Researcher: A helical tryptophan, with a loop leucine nearby, marks this site on a polyisoprenoid-binding protein from Thalassospira.

The target sequence is: MSQMKRKMLPALAVATTLAGFSGAVHAADPWVVEANDSEIEFKGTQLGAEFEGEFKSFTAEIVFSPDDLAGSSVEVLIDIASVDTENGDRDSQIVSPDWFDAAQWPTAKFATKSFSEIAPGKYEAVADLTIRDVTREVTLPFDLEIKGNEAEAKGTVTINRTDFGVGQGQWADTSQVGDPVTIEIEIEAKRP

The starting minibinder, of 64 residues, is: SEEAMRAMQREVAKKMKELKARKAGLGQPVSAEDLKELMRQLREEFPGVDYYVIFMEVLKMYKQ

The predicted pose of the binder on its target:
């Protein structure tokens, strides 16, 4: 009986914890935009007279939870050809090569990078706004109300159109068409 | 209306001619502020005309 030559490996049962398995519990919630109850509006000036319009068609990919801002993101694609200023000639000018040039760049894009809560129900989104071939970072303050599976967000931001190449040639003169454009957002959405 | 449109166009031409003449008499160009004031007056006079139409007519007459 010579079975004493078995390997005497001590049973080293060390529990090795795999990195990276924490944190899936707080995935932010998906939201579906209620298009009929949502608006993207803008205001500008023509020789000091305010005009306003809206983009009637846009899509949004929304993942958002107030208790998981780091896991939250919003991407909005705005159909430039959906512009409606209640004047067909102005709408045609807006989509033309010297303005949005919708034939080359049919969409504007708003893509969030981060969220912060400033006060109860008041947030800021830091986002990249792309219009034409130009991307600029913007900060969008917004109010948010969530009631059950329904949410309403309202925000306003002012941009300078010439920063995005909107209005070129003679239209680069901001004394005729003002540089500031105020964008007003009202988004209603539901959690499935 | 078409009547309001034609009345607006005549008034823009008249006011622009008068403005250019006055500024020329002062040895001054027509300024952005002059055009803004003209736009404000025309909007008040023609509330039934779309202000984009007034704006484009003002720019048209200014550039002539």
């Amino acid at each position: 009986m010579s079975q004493m030559k078995r390997k005497m490996l001590p049973a080293l049962a060390v529990a090795t914890t795999l990195a990276g398995f924490s944190g899936a519990v707080h995935a932010a919630d998906p939201w579906v935009v209620e298009a009929n109850d949502s608006e993207i509006e803008f205001k500008g000036t023509q020789l000091g007279a305010e005009f306003e319009g809206e983009f009637k068609s846009f899509t949004a990919e929304i993942v958002f939870s107030p208790d998981d801002l780091a896991g939250s993101s919003v991407e909005v694609l705005i159909d430039i050809a959906s512009v409606d200023t209640e004047n067909g000639d102005r709408d045609s000018q807006i989509v033309s090569p010297d303005w949005f040039d919708a034939a080359q760049w049919p969409t504007a894009k708003f893509a969030t990078k981060s969220f912060s809560e400033i006060a109860p129900g008041k947030y800021e989104a830091v986002a990249d706004l792309t219009i034409r071939d130009v991307t600029r970072e913007v900060t969008l303050p917004f109010d948010l109300e969530i009631k059950g599976n329904e949410a309403e967000a309202k925000g306003t931001v002012t941009i300078n159109r010439t920063d995005f190449g909107v209005g070129q040639g003679q239209w680069a003169d901001t004394s005729q068409v003002g540089d500031p454009v105020t964008i007003e957002i009202e988004i209603e959405a539901k959690r499935p | 209306s078409e009547e309001a449109m034609r009345a607006m166009q005549r008034e823009v031409a008249k006011k622009m001619k008068e403005l250019k003449a006055r500024k020329a008499g002062l040895g001054q160009p027509v300024s952005a502020e002059d055009l803004k004031e003209l736009m404000r007056q025309l909007r008040e006079e023609f509330p039934g005309v779309d202000y984009y139409v007034i704006f484009m007519e003002v720019l048209k007459m200014y550039k002539q």

Binder Val53, in helix 3, only grazes target Asn87. Is V53N an upgrade for binding?

Modeller: Every structure and binding effect here is computed, not measured. Yes, it's a predicted upgrade, and becomes the current lead. Asn53 hydrogen-bonds to target Asn87, although binder Val58 loses contact with target Leu47. An amide probably suits this polar spot because it offers a bond that valine's side chain cannot.

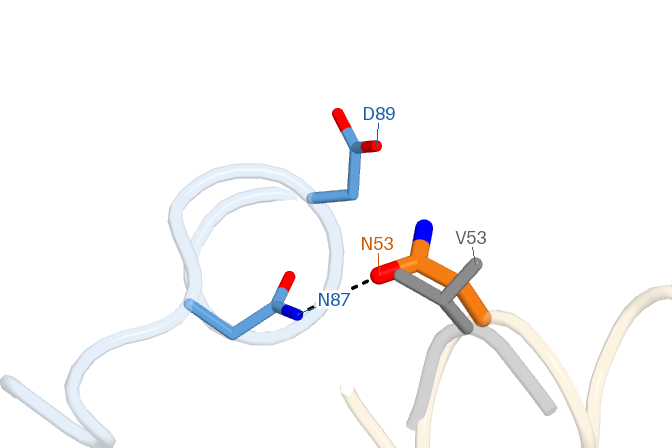
V53N beside target Asn87 and Asp89, with the old side chain gray, the new one orange and target residues blue. In every panel, a dashed line is a polar contact in that particular model; the text counts only contacts that most of the models share.

Researcher: Binder Met56 rests against target Trp171. How would you classify M56Y?

Modeller: As strongly affinity-reducing in the prediction, so Met56 stays. No reliable bound arrangement emerges. Perhaps a rigid ring cannot fit where flexible methionine does.

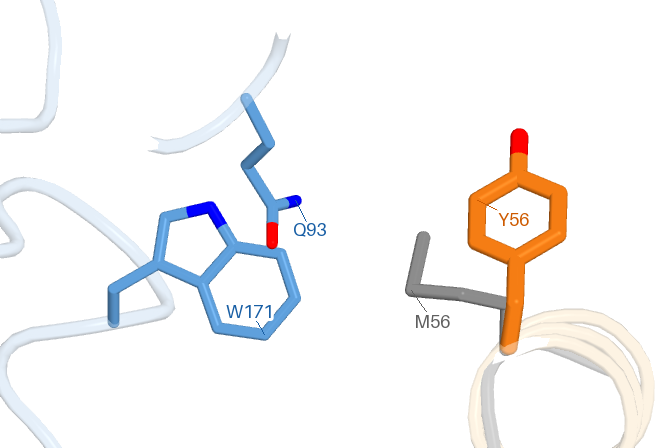
M56Y laid onto the earlier design's pose, with target Gln93 and Trp171.

Researcher: Binder Lys63, at the end of helix 3, hydrogen-bonds to target Gln170. How would K63R change engagement?

Modeller: It strengthens modelled engagement and is carried forward. Arg63 lies against target Gln170 and bonds to both it and Gln176, probably because its broad guanidinium group can bridge the amides. Elsewhere, binder Asn53 gains a bond to target Asp89, binder Tyr51 trades target Glu50 for the Gln46 backbone, and binder Arg43 leaves target Ala49.

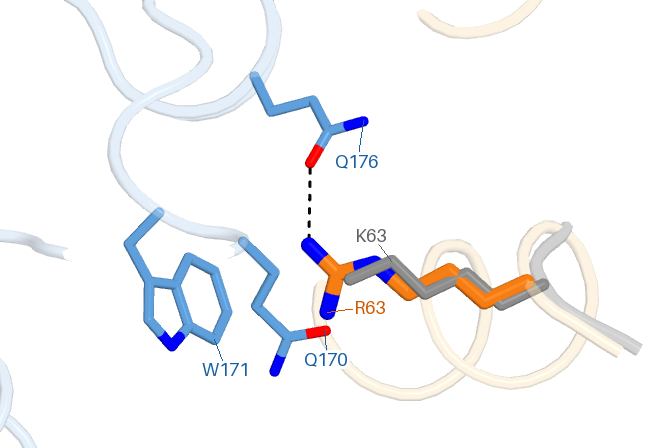
K63R with target Gln170, Trp171 and Gln176.

Researcher: Binder Phe55, midway along helix 3, nestles among target Gln46, Leu47, Trp171, Gln176 and Val177. Might F55S bind more poorly?

Modeller: Yes, poorer binding is expected, so the current lead stands. Of that group, Ser55 touches only Gln46, with a hydrogen bond. Binder Lys36 and Leu59 gain contacts with target Gly48 and Leu47 respectively, but apparently these cannot replace the ring's hydrophobic packing.

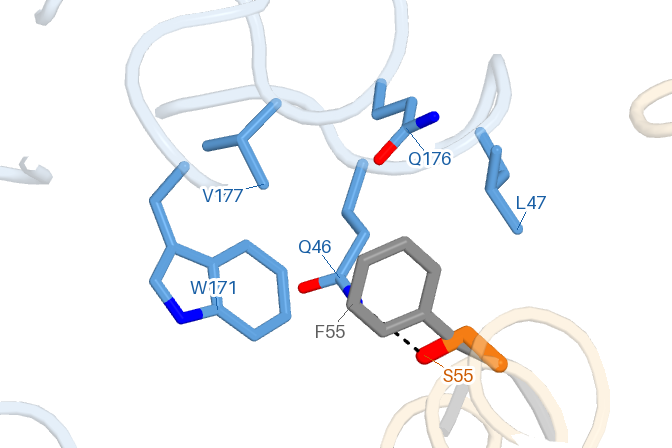
F55S with target Gln46, Leu47, Trp171, Gln176 and Val177.

Researcher: F55V puts a nonpolar side chain in that same pocket. Does it hold the target more tightly?

Modeller: Seemingly not; its predicted grip loosens greatly, and Phe55 stays. The variant finds no convincing placement. Valine is probably too short to span the pocket, so hydrophobicity alone seems insufficient.

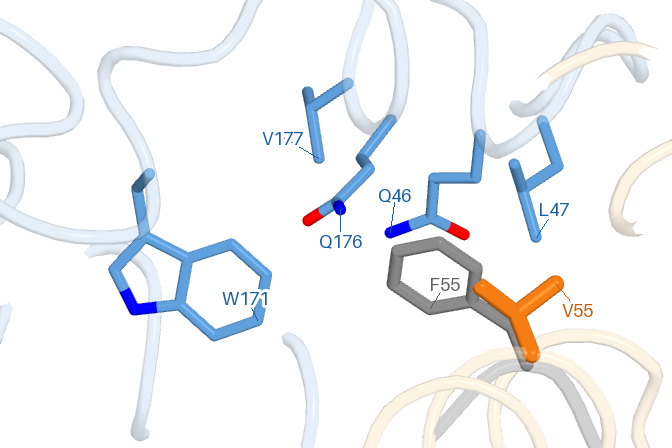
F55V laid onto the earlier design's pose, with target Gln46, Leu47, Trp171, Gln176 and Val177.

Researcher: In helix 2, binder Met39 leans on target Leu47. Which way does binding move with M39F?

Modeller: Sharply upward in the prediction, making this the current lead. Phe39 still meets target Leu47. Binder Tyr51 loses its bond to the target Gln46 backbone and its contact with Ala49, and binder Asn53 loses its bond to target Asp89. These contacts don't explain the gain, though a ring may cover the leucine more snugly.

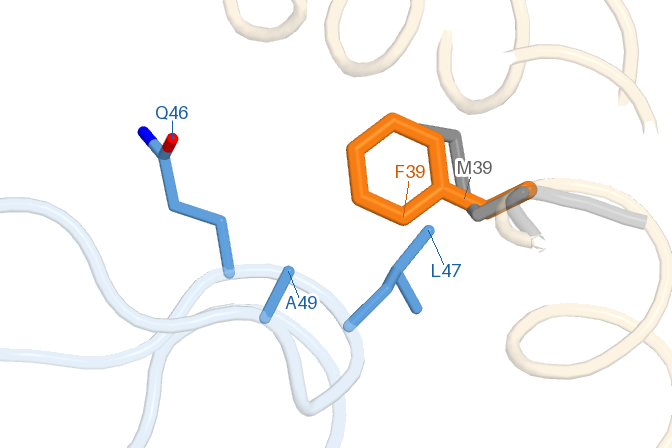
M39F with target Gln46, Leu47 and Ala49.

Researcher: Binder Phe55 now touches target Gln46, Leu47, Trp171 and Val177. Is F55T an upgrade over the current lead?

Modeller: No, it's a large predicted downgrade and is dropped. There is no dependable complex to inspect. Like serine and valine, threonine probably lacks the reach to connect target Leu47 and Trp171.

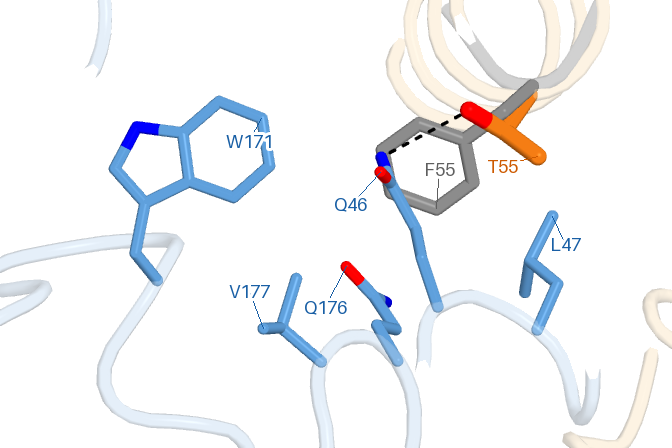
F55T with target Gln46, Leu47, Trp171, Gln176 and Val177.

Researcher: Binder Tyr62, late in helix 3, just brushes target Gln176. How would you classify Y62F?

Modeller: Neutral for predicted affinity, so Tyr62 stays. Phe62 makes the same glancing contact, suggesting that the hydroxyl contributes little at this edge.

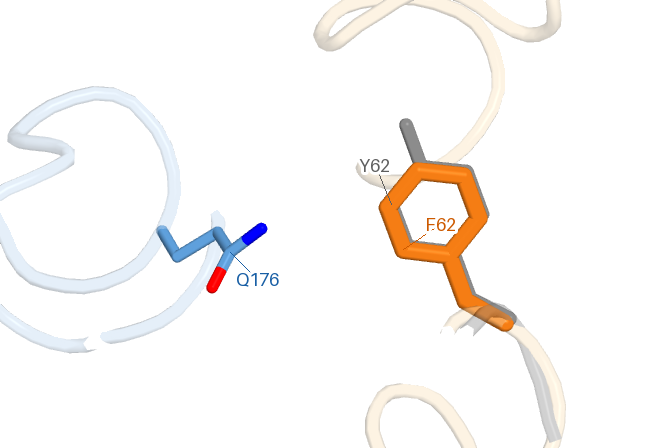
Y62F with target Gln176.

Researcher: Binder Lys36, in helix 2, lies against target Leu47. What would K36E do to engagement?

Modeller: It greatly weakens computed engagement and is set aside. The binding arrangement becomes uncertain. Lysine's long hydrocarbon stem may cover the leucine, whereas glutamate is shorter and reverses the charge.

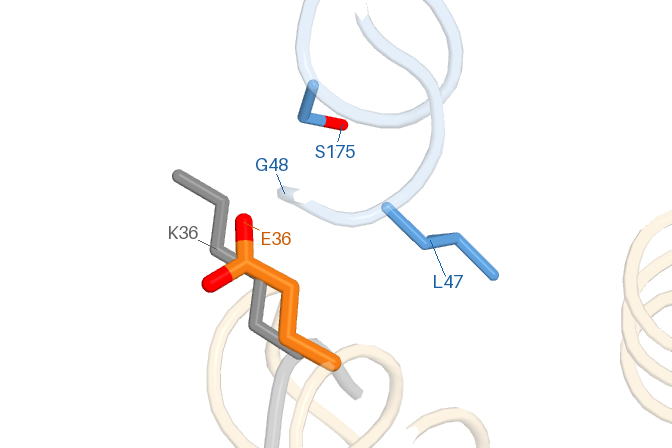
K36E with target Leu47, Gly48 and Ser175.

Researcher: K36T replaces that lysine beside target Leu47 with an uncharged residue. Should we expect poorer binding?

Modeller: Yes, much poorer binding is expected, and Lys36 stays. Again no trustworthy complex appears. Negative charge cannot explain both results, so lysine's length or positive charge probably matters.

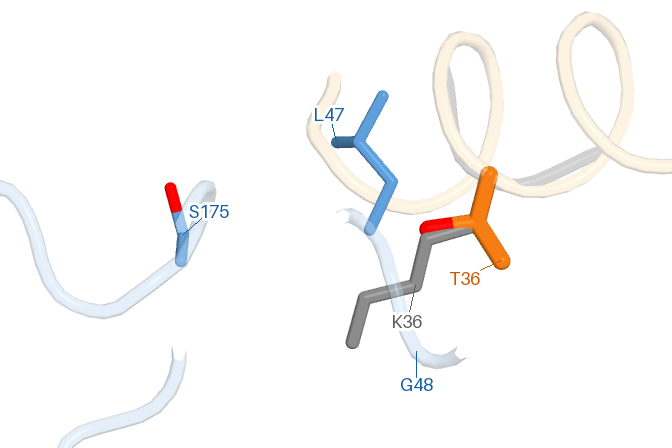
K36T laid onto the earlier design's pose, with target Leu47, Gly48 and Ser175.

Researcher: Binder Tyr51, at the start of helix 3, now only skims target Gln46. Does Y51D hold on more tightly?

Modeller: Seemingly yes, by prediction, and it becomes the current lead. Asp51 also hardly reaches target Gln46. Binder Phe39 gains contact with that glutamine, while binder Leu35 leaves target Leu47. Asp51's own contacts don't explain the result, though aspartate often stabilizes a helix's first turn.

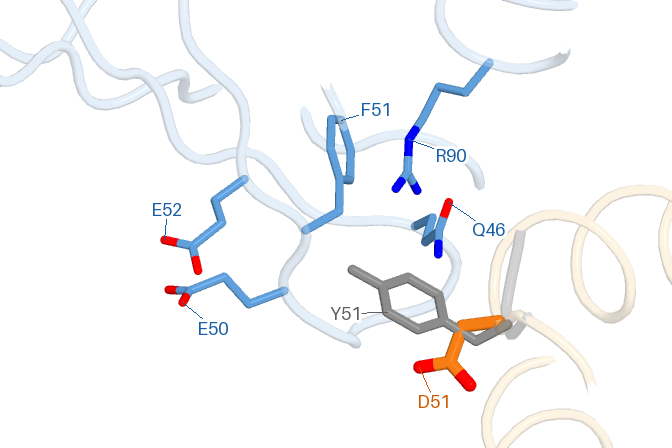
Y51D with target Gln46, Glu50, Phe51, Glu52 and Arg90.

Researcher: Binder Tyr52 sits against target Asn87, Asp89 and Arg90, and hydrogen-bonds to Gln93. In which direction does Y52D take binding?

Modeller: Steeply downward, as modelled, so it is not kept. Asp52 touches target Asn87 and forms a salt bridge with Arg90, but no longer reaches Asp89 or Gln93. Binder Asn53 also loses its bond to target Asn87. A charge pair apparently cannot make up for the ring and its hydroxyl.

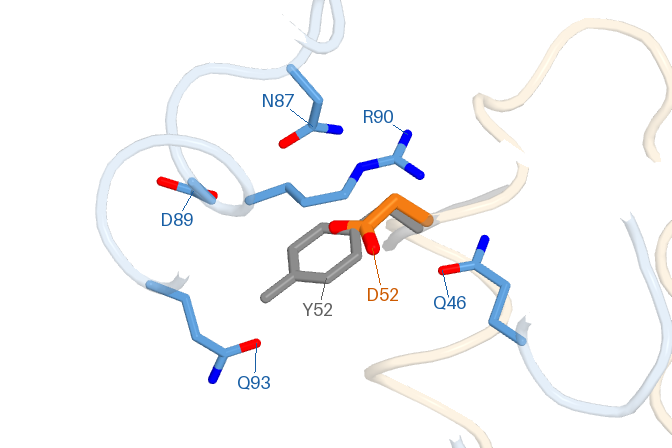
Y52D with target Gln46, Asn87, Asp89, Arg90 and Gln93.

Researcher: Y52R offers that tyrosine's partners a long, positive side chain. Is it an upgrade?

Modeller: No, the prediction is a severe downgrade, leaving the current lead unchanged. Without a credible placement the cause is uncertain, but arginine gives up the aromatic ring and may repel target Arg90.

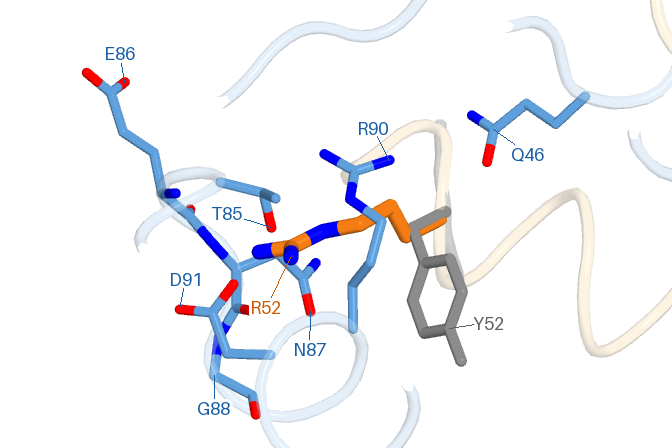
Y52R laid onto the earlier design's pose, with target residues including Glu86, Asn87, Arg90 and Asp91.

Researcher: Y52Q presents a neutral amide to the same patch. How would you classify it?

Modeller: Strongly affinity-reducing, by computation, so Tyr52 stays. Gln52 contacts target Asn87 and hydrogen-bonds to Arg90, but misses Asp89 and Gln93. Binder Leu35 regains target Leu47, while binder Asn53 loses its bond to target Asn87. Since negative, positive and neutral replacements all fare badly, tyrosine's shape is probably what counts.

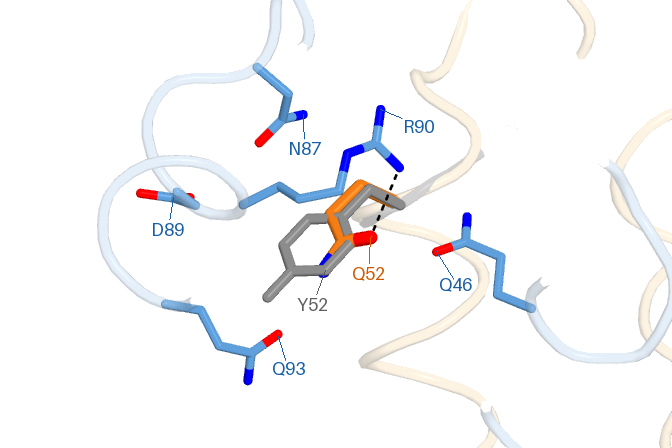
Y52Q with target Gln46, Asn87, Asp89, Arg90 and Gln93.

Researcher: Binder Met56 still rests on target Trp171. How would M56K change engagement?

Modeller: It leaves predicted engagement about the same, so Met56 is retained. Lys56 keeps the tryptophan contact, and binder Arg63 gains a bond to the target Gln170 backbone. Binder Tyr52 and Asn53 lose their bonds to target Gln93 and Asn87 respectively. Taken with M56Y, this suggests that a flexible, unbranched chain fits here.

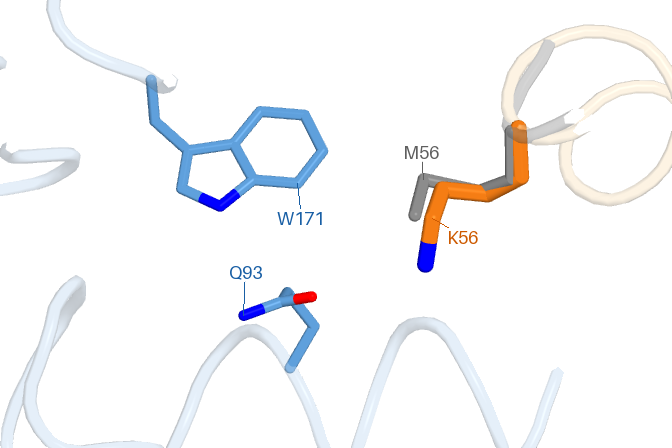
M56K with target Gln93 and Trp171.

Researcher: Which design ranks best overall?

Modeller: M39F+Y51D+V53N+K63R, which is predicted to bind far better than the start, with a confidently modelled interface.

Its sequence is: SEEAMRAMQREVAKKMKELKARKAGLGQPVSAEDLKELFRQLREEFPGVDDYNIFMEVLKMYRQ

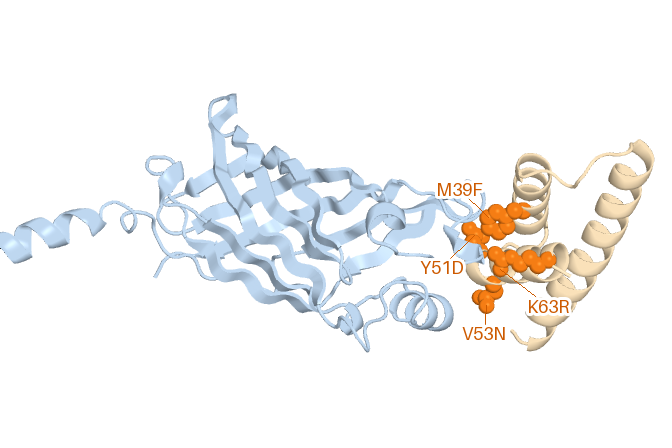
The final complex, with the target pale blue, the binder pale orange and the M39F+Y51D+V53N+K63R side chains as orange spheres.

Researcher: What does this target want from a binder?

Modeller: The predictions favor an aromatic core: binder Phe55 between target Leu47 and Trp171, binder Phe39 over target Leu47, and binder Tyr52 along target Asn87, Asp89 and Arg90, bonding to Gln93. Around it they favor long, flexible chains, with binder Lys36 on target Leu47 and methionine or lysine at binder position 56 on target Trp171. At the rim they favor hydrogen bonds, from binder Asn53 to target Asn87 and from binder Arg63 to target Gln170 and Gln176.

On the binder, aspartate is preferred to tyrosine at 51, and either tyrosine or phenylalanine serves at 62. Its Asp50 and Leu59 also contact the target, but no trial tests them. The predictions disfavor small residues at 55, aspartate, arginine or glutamine at 52, glutamate or threonine at 36, and tyrosine at 56. At 52 and 55, even a new polar bond does not repay the loss of a well-seated ring.